# Fitting a nanobody to a DUF3291 domain

A tryptophan in a short loop was the most distinctive residue of this site on a DUF3291 domain-containing protein from Bacteroidota. Beside the loop lay strand residues and a helical surface rich in nonpolar side chains. The binder was a nanobody, whose three variable loops are called CDR1, CDR2 and CDR3.

Target sequence: MIVSITKIELNSYLKLIPFFKFNGQIIAELQQANCKKHKVVGSWNGKVWYTMTLWENENDINAFYRNGTHLAAMKQSAKFSSKIESRRIQNEDLIRWKEAKKLFGNN

Starting nanobody: EVQLVESGGGLVQAGGSLRLSCAASGSISSLSIMGWYRQAPGKQRVVVASILNEVYKDYSNSVKGRFTISRDNAKNTVYLQMNSLKPEDTAVYYCWLMQFDGEEYWGQGTQVTVSS

A model of the two together, with the target as the first chain:
Amino acid sequence: MIVSITKIELNSYLKLIPFFKFNGQIIAELQQANCKKHKVVGSWNGKVWYTMTLWENENDINAFYRNGTHLAAMKQSAKFSSKIESRRIQNEDLIRWKEAKKLFGNN
Amino acid sequence: EVQLVESGGGLVQAGGSLRLSCAASGSISSLSIMGWYRQAPGKQRVVVASILNEVYKDYSNSVKGRFTISRDNAKNTVYLQMNSLKPEDTAVYYCWLMQFDGEEYWGQGTQVTVSS
């Protein structure tokens, strides 16, 4: 199985409200895709967020990212994020947040 | 399935203070935003302040430095301490909650009236 981890840094002036609405769109898309599990964590100040999804194979991840609704949502993310980074690893289940954050250089 | 109950509104003279409270009940995720909106007569409802958990706070420019938002996650209760009140702060104040998935819930509103 494959774990996809995404780090999202919010703009210093970005309000959390549009970010949570964006999350609602992504969750709805995940429910219609072949995603097995997901979880999320935010930093204490709400500026840095990590999301994690579990997939059977890479084709399912690529189909999700190619989806027109997901592409439209990603274009809107530029209004509230300053940086988005992703990593993919092979694992049979979601990993601990401490290990996931190491993939991004402990930032 | 979230219910919000506001309290603490009322009539106050300019320069005075009020403290609003809002208790939330129901199925509330640990990743939820709570906050306050207000609607002045003849105007649209606008955000006043919001808080994620007990940590990340955001304020509109018109209230920054005068209002303080706080939250007790154990009680699912959000507070708005309103100091140095002005007549332009007169509005119906609505408690508001947004879950991580974007679902929104609103209280019934509490009137705040600031007399000159």

All structures and binding outcomes here were computed, not measured. Numbering runs sequentially along each chain rather than following an antibody scheme. Mutations always refer to the binder, and each candidate was built from and compared with the running best, initially the starting nanobody.

## 1. S30R

For S30R, the predicted consequence was that binding held. Neither serine nor the longer, positively charged arginine made steady contact with the target from this CDR1 position. The running best stayed.

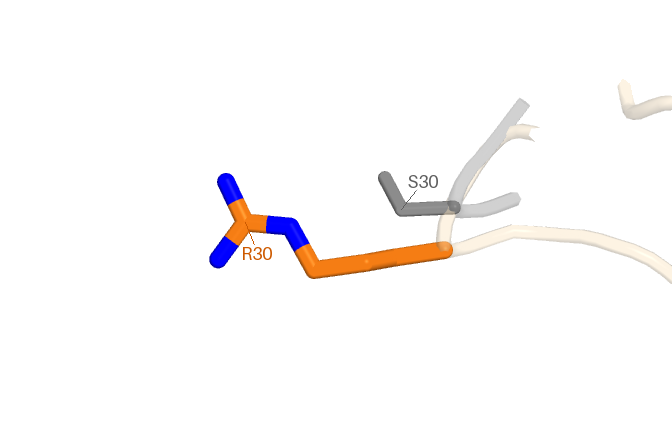
S30R, with no target residue near enough to draw; close-ups show old side chains in gray, new ones in orange and target residues in blue. Here and below, any dashes link polar atoms that lie close in one sampled model; the description keeps to bonds found in a majority of the models.

## 2. Y56D/E104L

The Y56D/E104L form was predicted to grip far less tightly and was dropped. In CDR2, Y56 had rested against target L16 and hydrogen-bonded to the backbone of target L14, while CDR3's E104 had grazed target K21. The candidate could not be placed reliably. Aspartate may have suited the leucines poorly, but losing glutamate near a lysine could also have mattered.

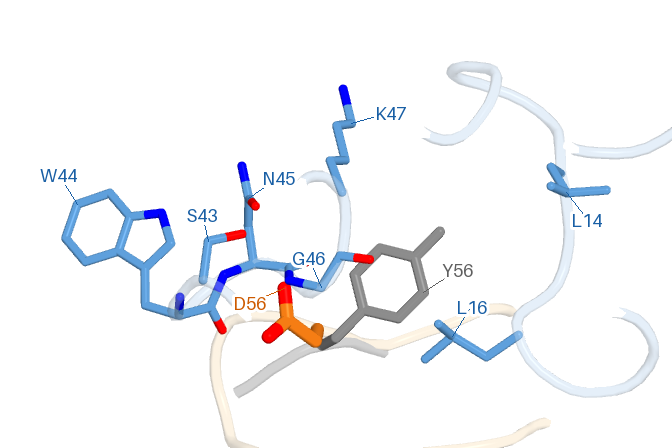
Y56D, laid onto the earlier pose, with target L14, L16 and W44.

## 3. I33F/L52H

With I33F/L52H, the computed change in binding was a decrease, and the pair was discarded. CDR1's I33 had nestled against target L16, I17 and F20, and CDR2's L52 against target L16 and W49. The new pose was uncertain, leaving crowding by phenylalanine and the polarity of histidine as possible causes.

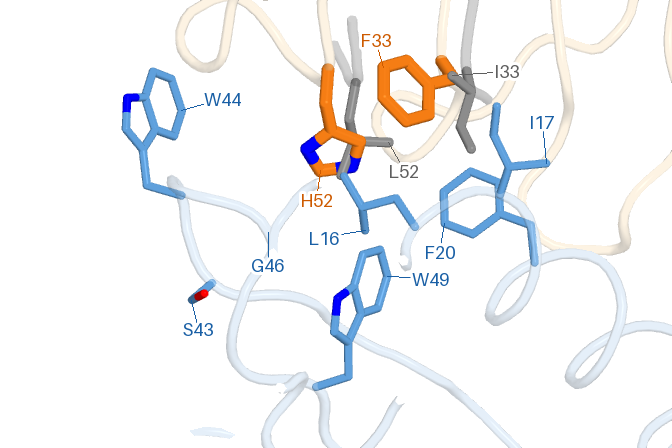
I33F/L52H with target L16, I17, F20 and W49.

## 4. L31F/I33D

Under L31F/I33D, predicted binding worsened sharply, and neither mutation was kept. CDR1's L31 had leaned on target W49. No dependable pose emerged. Burying aspartate in the nonpolar patch that I33 had occupied would probably be costly, although the bulkier F31 may have contributed.

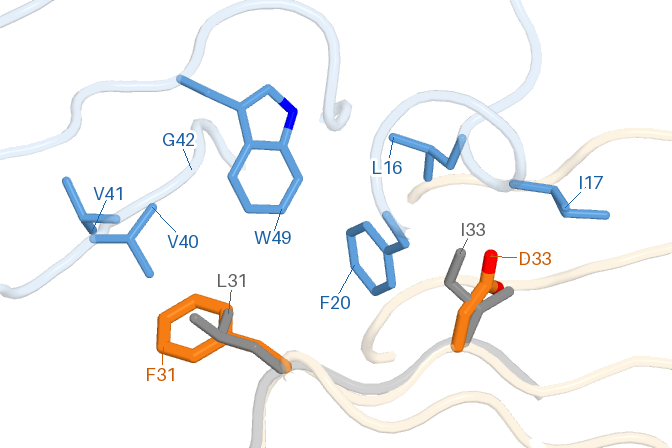
L31F/I33D, laid onto the earlier pose, with target L16, I17, F20 and W49.

## 5. I33L/Y56N

The I33L/Y56N form was expected to grip about as tightly, so the running best stood. Leucine preserved the contacts with target L16, I17 and F20. N56 still touched target L16, but its hydrogen bond went to the backbone of target N45 instead of L14. The backbone of binder F100 also gained a hydrogen bond to target N23.

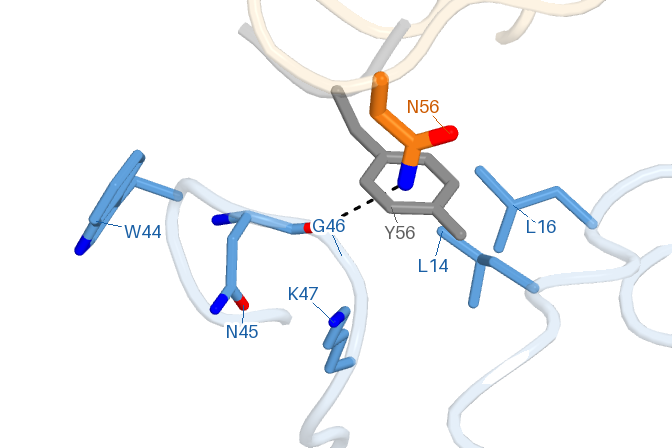
Y56N with target L14, L16 and N45.

## 6. G102V

For G102V, the predicted change was a large decrease, and glycine was retained. This CDR3 residue had lain lightly against target F20, K21 and G24, and the candidate had no trustworthy pose. Valine probably either crowded the helix or disfavored a backbone shape that glycine allowed.

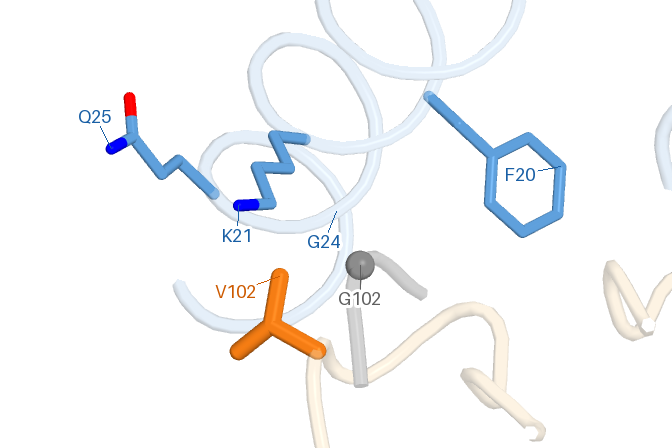
G102V with target F20, K21 and G24.

## 7. V55I/E104Y

With V55I/E104Y, modelled binding worsened greatly, and the pair was set aside. CDR2's V55 had contacted target W44, and the new pose was unresolved. Both candidates lacking E104 had now fared badly, hinting at a useful attraction to target K21, but each carried a second mutation.

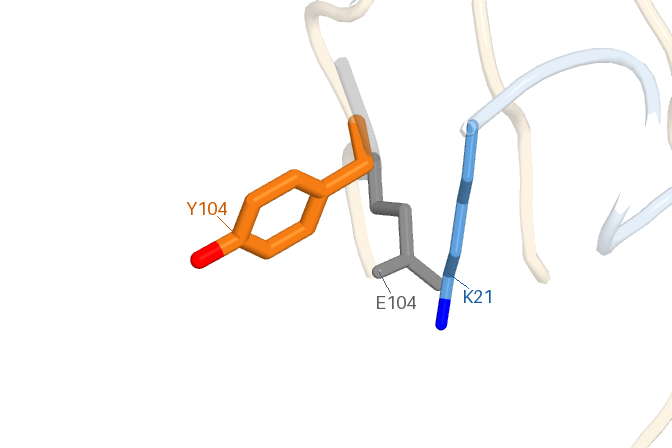
E104Y, laid onto the earlier pose, with target K21.

## 8. L52F

The L52F form was predicted to grip more tightly and became the running best. Phenylalanine kept the contacts with target L16 and W49 and reached target G46, where the absence of a side chain plausibly left room for a flat ring. Binder N53 and Y56 settled against target W44, while Y56 gave up its L14 hydrogen bond and L16 contact.

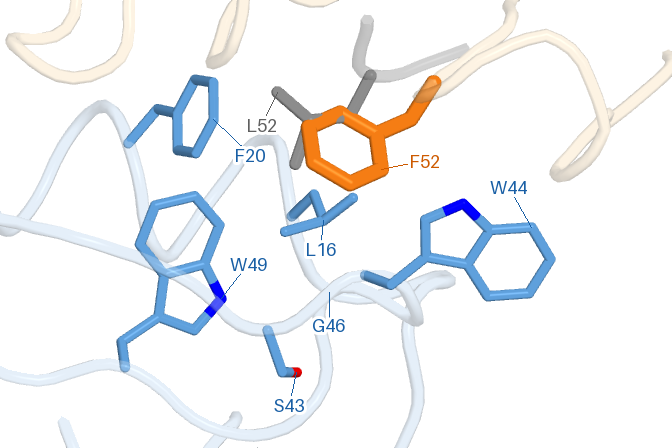
L52F with target L16, W44, G46 and W49.

## 9. Y56P/F100P

For Y56P/F100P, the computed change in binding was negligible, and neither was adopted. Y56 had contacted target Y13, W44 and N45, whereas proline only brushed Y13. In CDR3, P100 kept target F20, lost I27 and V40, and formed a backbone hydrogen bond to target N23. New contacts from binder F52 to target W44 and N45, and binder K57 to target Y13, may have compensated.

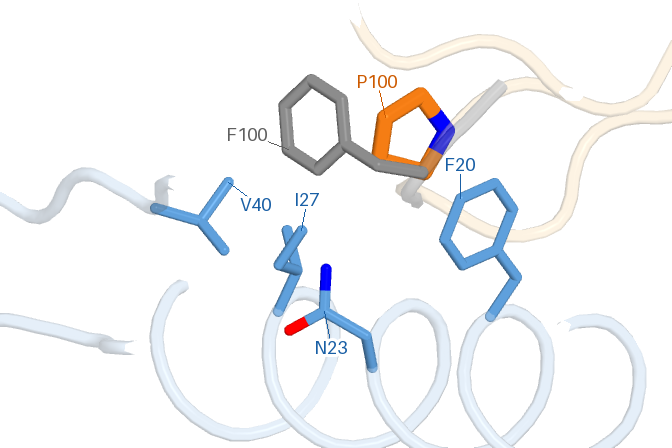
F100P with target F20, N23, I27 and V40.

## 10. V55Y

With V55Y, predicted binding held, leaving the running best unchanged. Tyrosine lay against target W44, which valine by then only skimmed. The fuller contact brought no evident benefit.

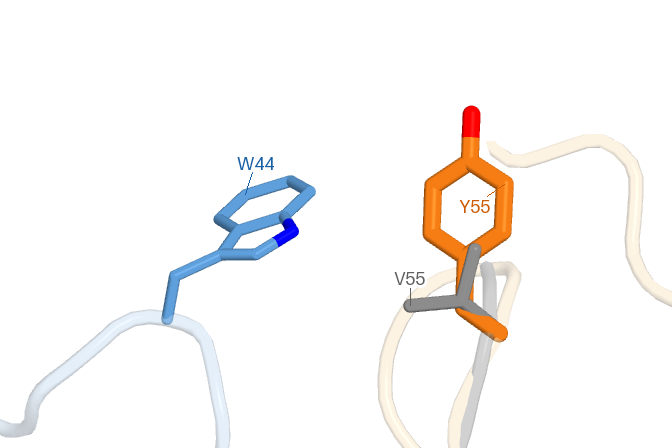
V55Y with target W44.

## 11. M98F/D101T

The M98F/D101T form was expected to grip more tightly, and both CDR3 mutations were carried forward. F98 met target I17, F20 and K21, as methionine had, but with a more rigid side chain. T101 rested against target I27, which aspartate had scarcely reached, and removing a charge there may have helped. Binder F52 gained target N45, while G102 lost a backbone hydrogen bond with target F20.

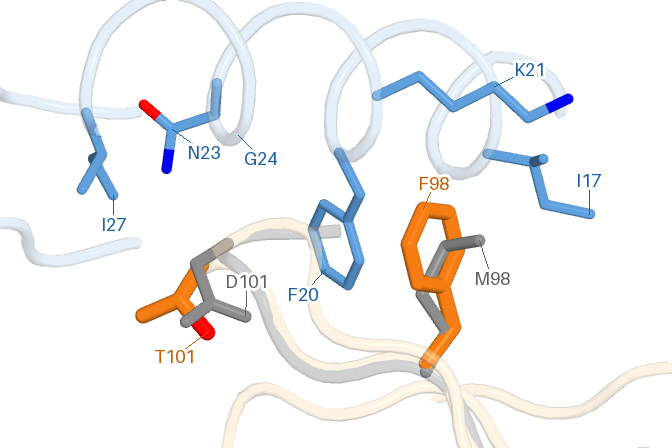
M98F/D101T with target I17, F20, K21 and I27.

## 12. L31V/Q99L

For L31V/Q99L, the predicted change was a decrease, so the pair was dropped. The shorter V31 kept target W49 but lost V41, and CDR3 position 99 remained marginal to target F20. Binder V55 replaced Y56 against target W44, and binder D58 lost target L14. Reduced reach at position 31 was one plausible cause.

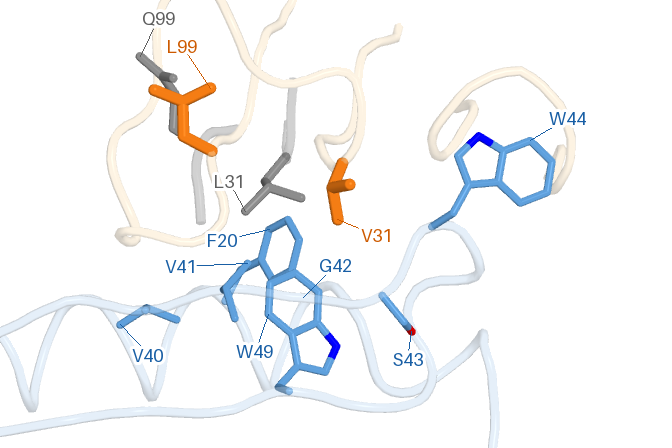
L31V/Q99L with target F20, V41, W44 and W49.

## 13. S30R/F100P

With S30R/F100P, modelled binding improved, giving a new running best. Unlike S30, R30 touched target W44, as binder L31 now did. P100 preserved phenylalanine's contacts with target F20, V40 and W49 and its backbone hydrogen bond to N23, perhaps while stiffening CDR3. Binder F52 lost target N45, and Y56 lost W44. Both mutations had appeared in neutral candidates, suggesting that context mattered.

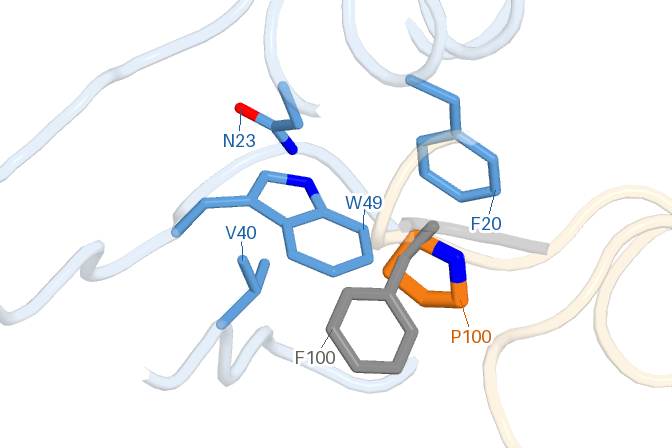
F100P with target F20, N23, V40 and W49.

## 14. F52I/W96M

The F52I/W96M form was predicted to grip far less tightly and was discarded. I52 kept target L16 but lost G46, and M96 lacked the hold that this CDR3 tryptophan had on target I17. Binder L31 shifted from target W44 to G46, and Y56 lost target N45. Removing either ring could have been responsible.

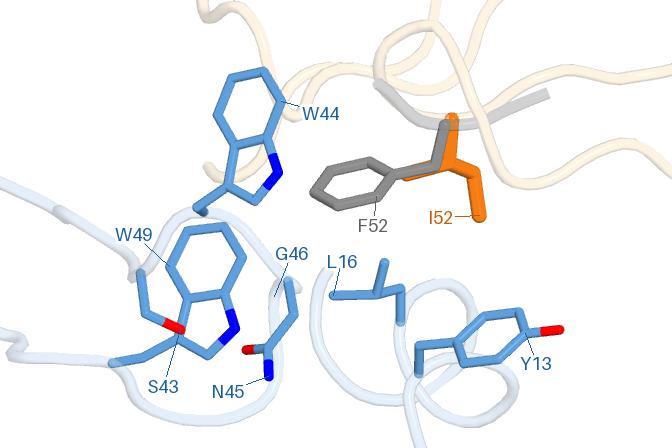
F52I with target L16, G46 and W49.

## 15. S50E/D58P

For S50E/D58P, the computed change in binding was an increase, and both CDR2 mutations were kept. Neither old residue had steadily touched the target; E50 only grazed target I17 and P58 made no steady contact, so the effect was probably indirect. Binder F52 gained target Y13 and N45, while N53 exchanged its contact and hydrogen bond with target W44 for a hydrogen bond to Y13. Binder I33 lost target I17.

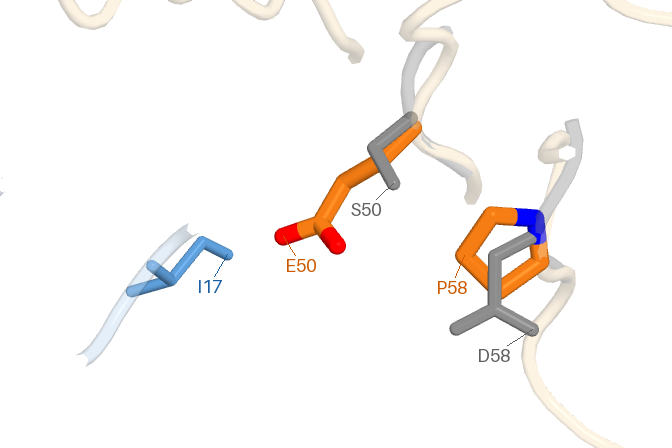
S50E/D58P with target I17.

## 16. Y56A/F98W

With Y56A/F98W, predicted binding fell steeply, and the running best stood. Y56 had covered target Y13 and L14, and F98 target I17, F20 and K21. The new pose was unreliable. Tryptophan may have been too large, though losing Y56 could have counted despite its earlier tolerance of substitution.

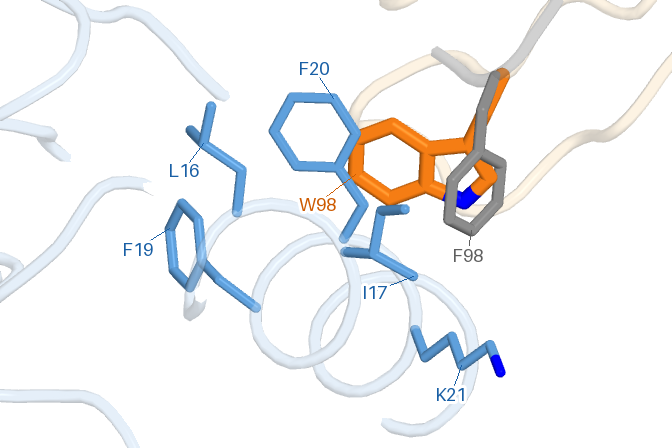
F98W, laid onto the earlier pose, with target I17, F20 and K21.

## 17. F52R/V55I

The F52R/V55I form was expected to grip much less tightly and was dropped. Arginine traded the ring's contacts with target Y13, L16, N45 and G46 for hydrogen bonds to the backbone of target S43 and W44, apparently a poor exchange. I55 added target W44 and N45 to Y13, though it had also featured in an earlier steep decline. Binder L31 lost target G42, and N53 lost its Y13 hydrogen bond.

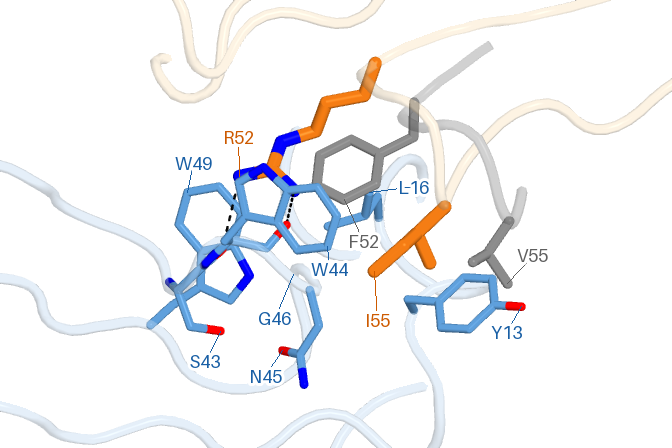
F52R/V55I with target Y13, L16, S43, W44 and N45.

## 18. F98L

For F98L, predicted binding was essentially unchanged, and phenylalanine stayed. Leucine reached the same target I17, F20 and K21, while binder T101 and G102 gained backbone hydrogen bonds with target G24 and F20, respectively. A ring appeared dispensable here.

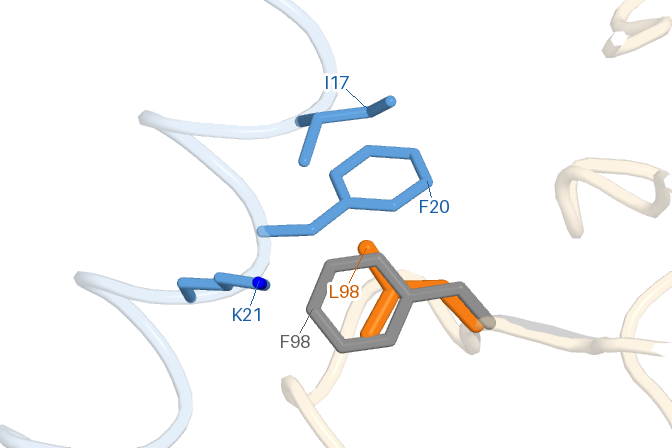
F98L with target I17, F20 and K21.

## 19. F98Y

With F98Y, modelled binding held, and the mutation was not adopted. Tyrosine retained target I17 and F20 and hydrogen-bonded to the backbone of target K21. That bond may merely have repaid the cost of taking its hydroxyl out of water.

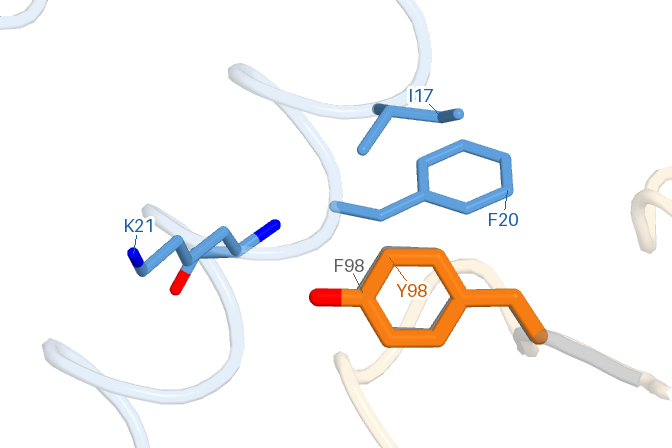
F98Y with target I17, F20 and K21.

## What the target wants from a binder

The best design overall was candidate 15, carrying S30R/S50E/L52F/D58P/M98F/F100P/D101T. It was predicted to bind far better than the starting nanobody, with a confidently modelled interface.

Final sequence: EVQLVESGGGLVQAGGSLRLSCAASGSISRLSIMGWYRQAPGKQRVVVAEIFNEVYKPYSNSVKGRFTISRDNAKNTVYLQMNSLKPEDTAVYYCWLFQPTGEEYWGQGTQVTVSS

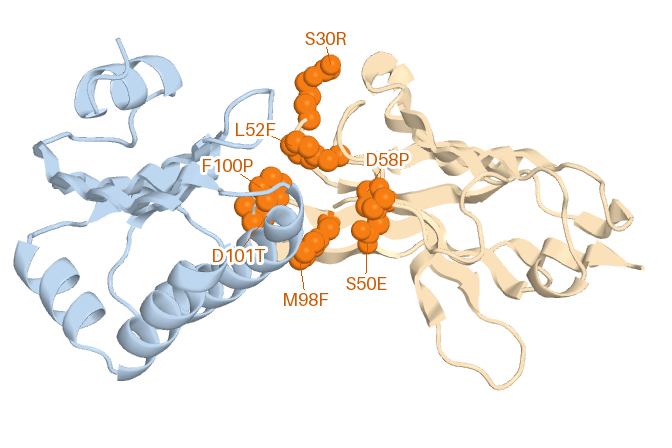
The final complex, with the target pale blue, the binder pale orange and side chains that differ from the start as orange spheres.

The predictions favored mostly nonpolar cover for the target's helical patch of L16, I17 and F20. Binder position 33 accepted isoleucine or leucine, W96 sat against target I17, and position 98 took phenylalanine, leucine or tyrosine about equally well. Further along CDR3, they favored compact P100 against target F20, V40 and W49, with a backbone hydrogen bond to N23, and uncharged T101 against target I27.

Around the target's loop, the clearest preference was for phenylalanine at binder position 52, spanning target Y13, L16, N45 and G46. Binder L31 covered target G42, W44 and W49, while N53, V55 and Y56 gathered around target Y13. R30, E50 and P58 arrived in favorable pairs, but none had a firm contact in the final model.

The predictions argued most directly against replacing G102 with valine. On evidence from paired mutations only, they also discouraged charge at binder positions 33, 52 and 56, isoleucine at 55, tryptophan at 98, a shorter side chain at 31, and the loss of F52, W96 or E104. Overall, they favored well-fitted nonpolar side chains, and an extra contact or hydrogen bond was no guarantee of improvement.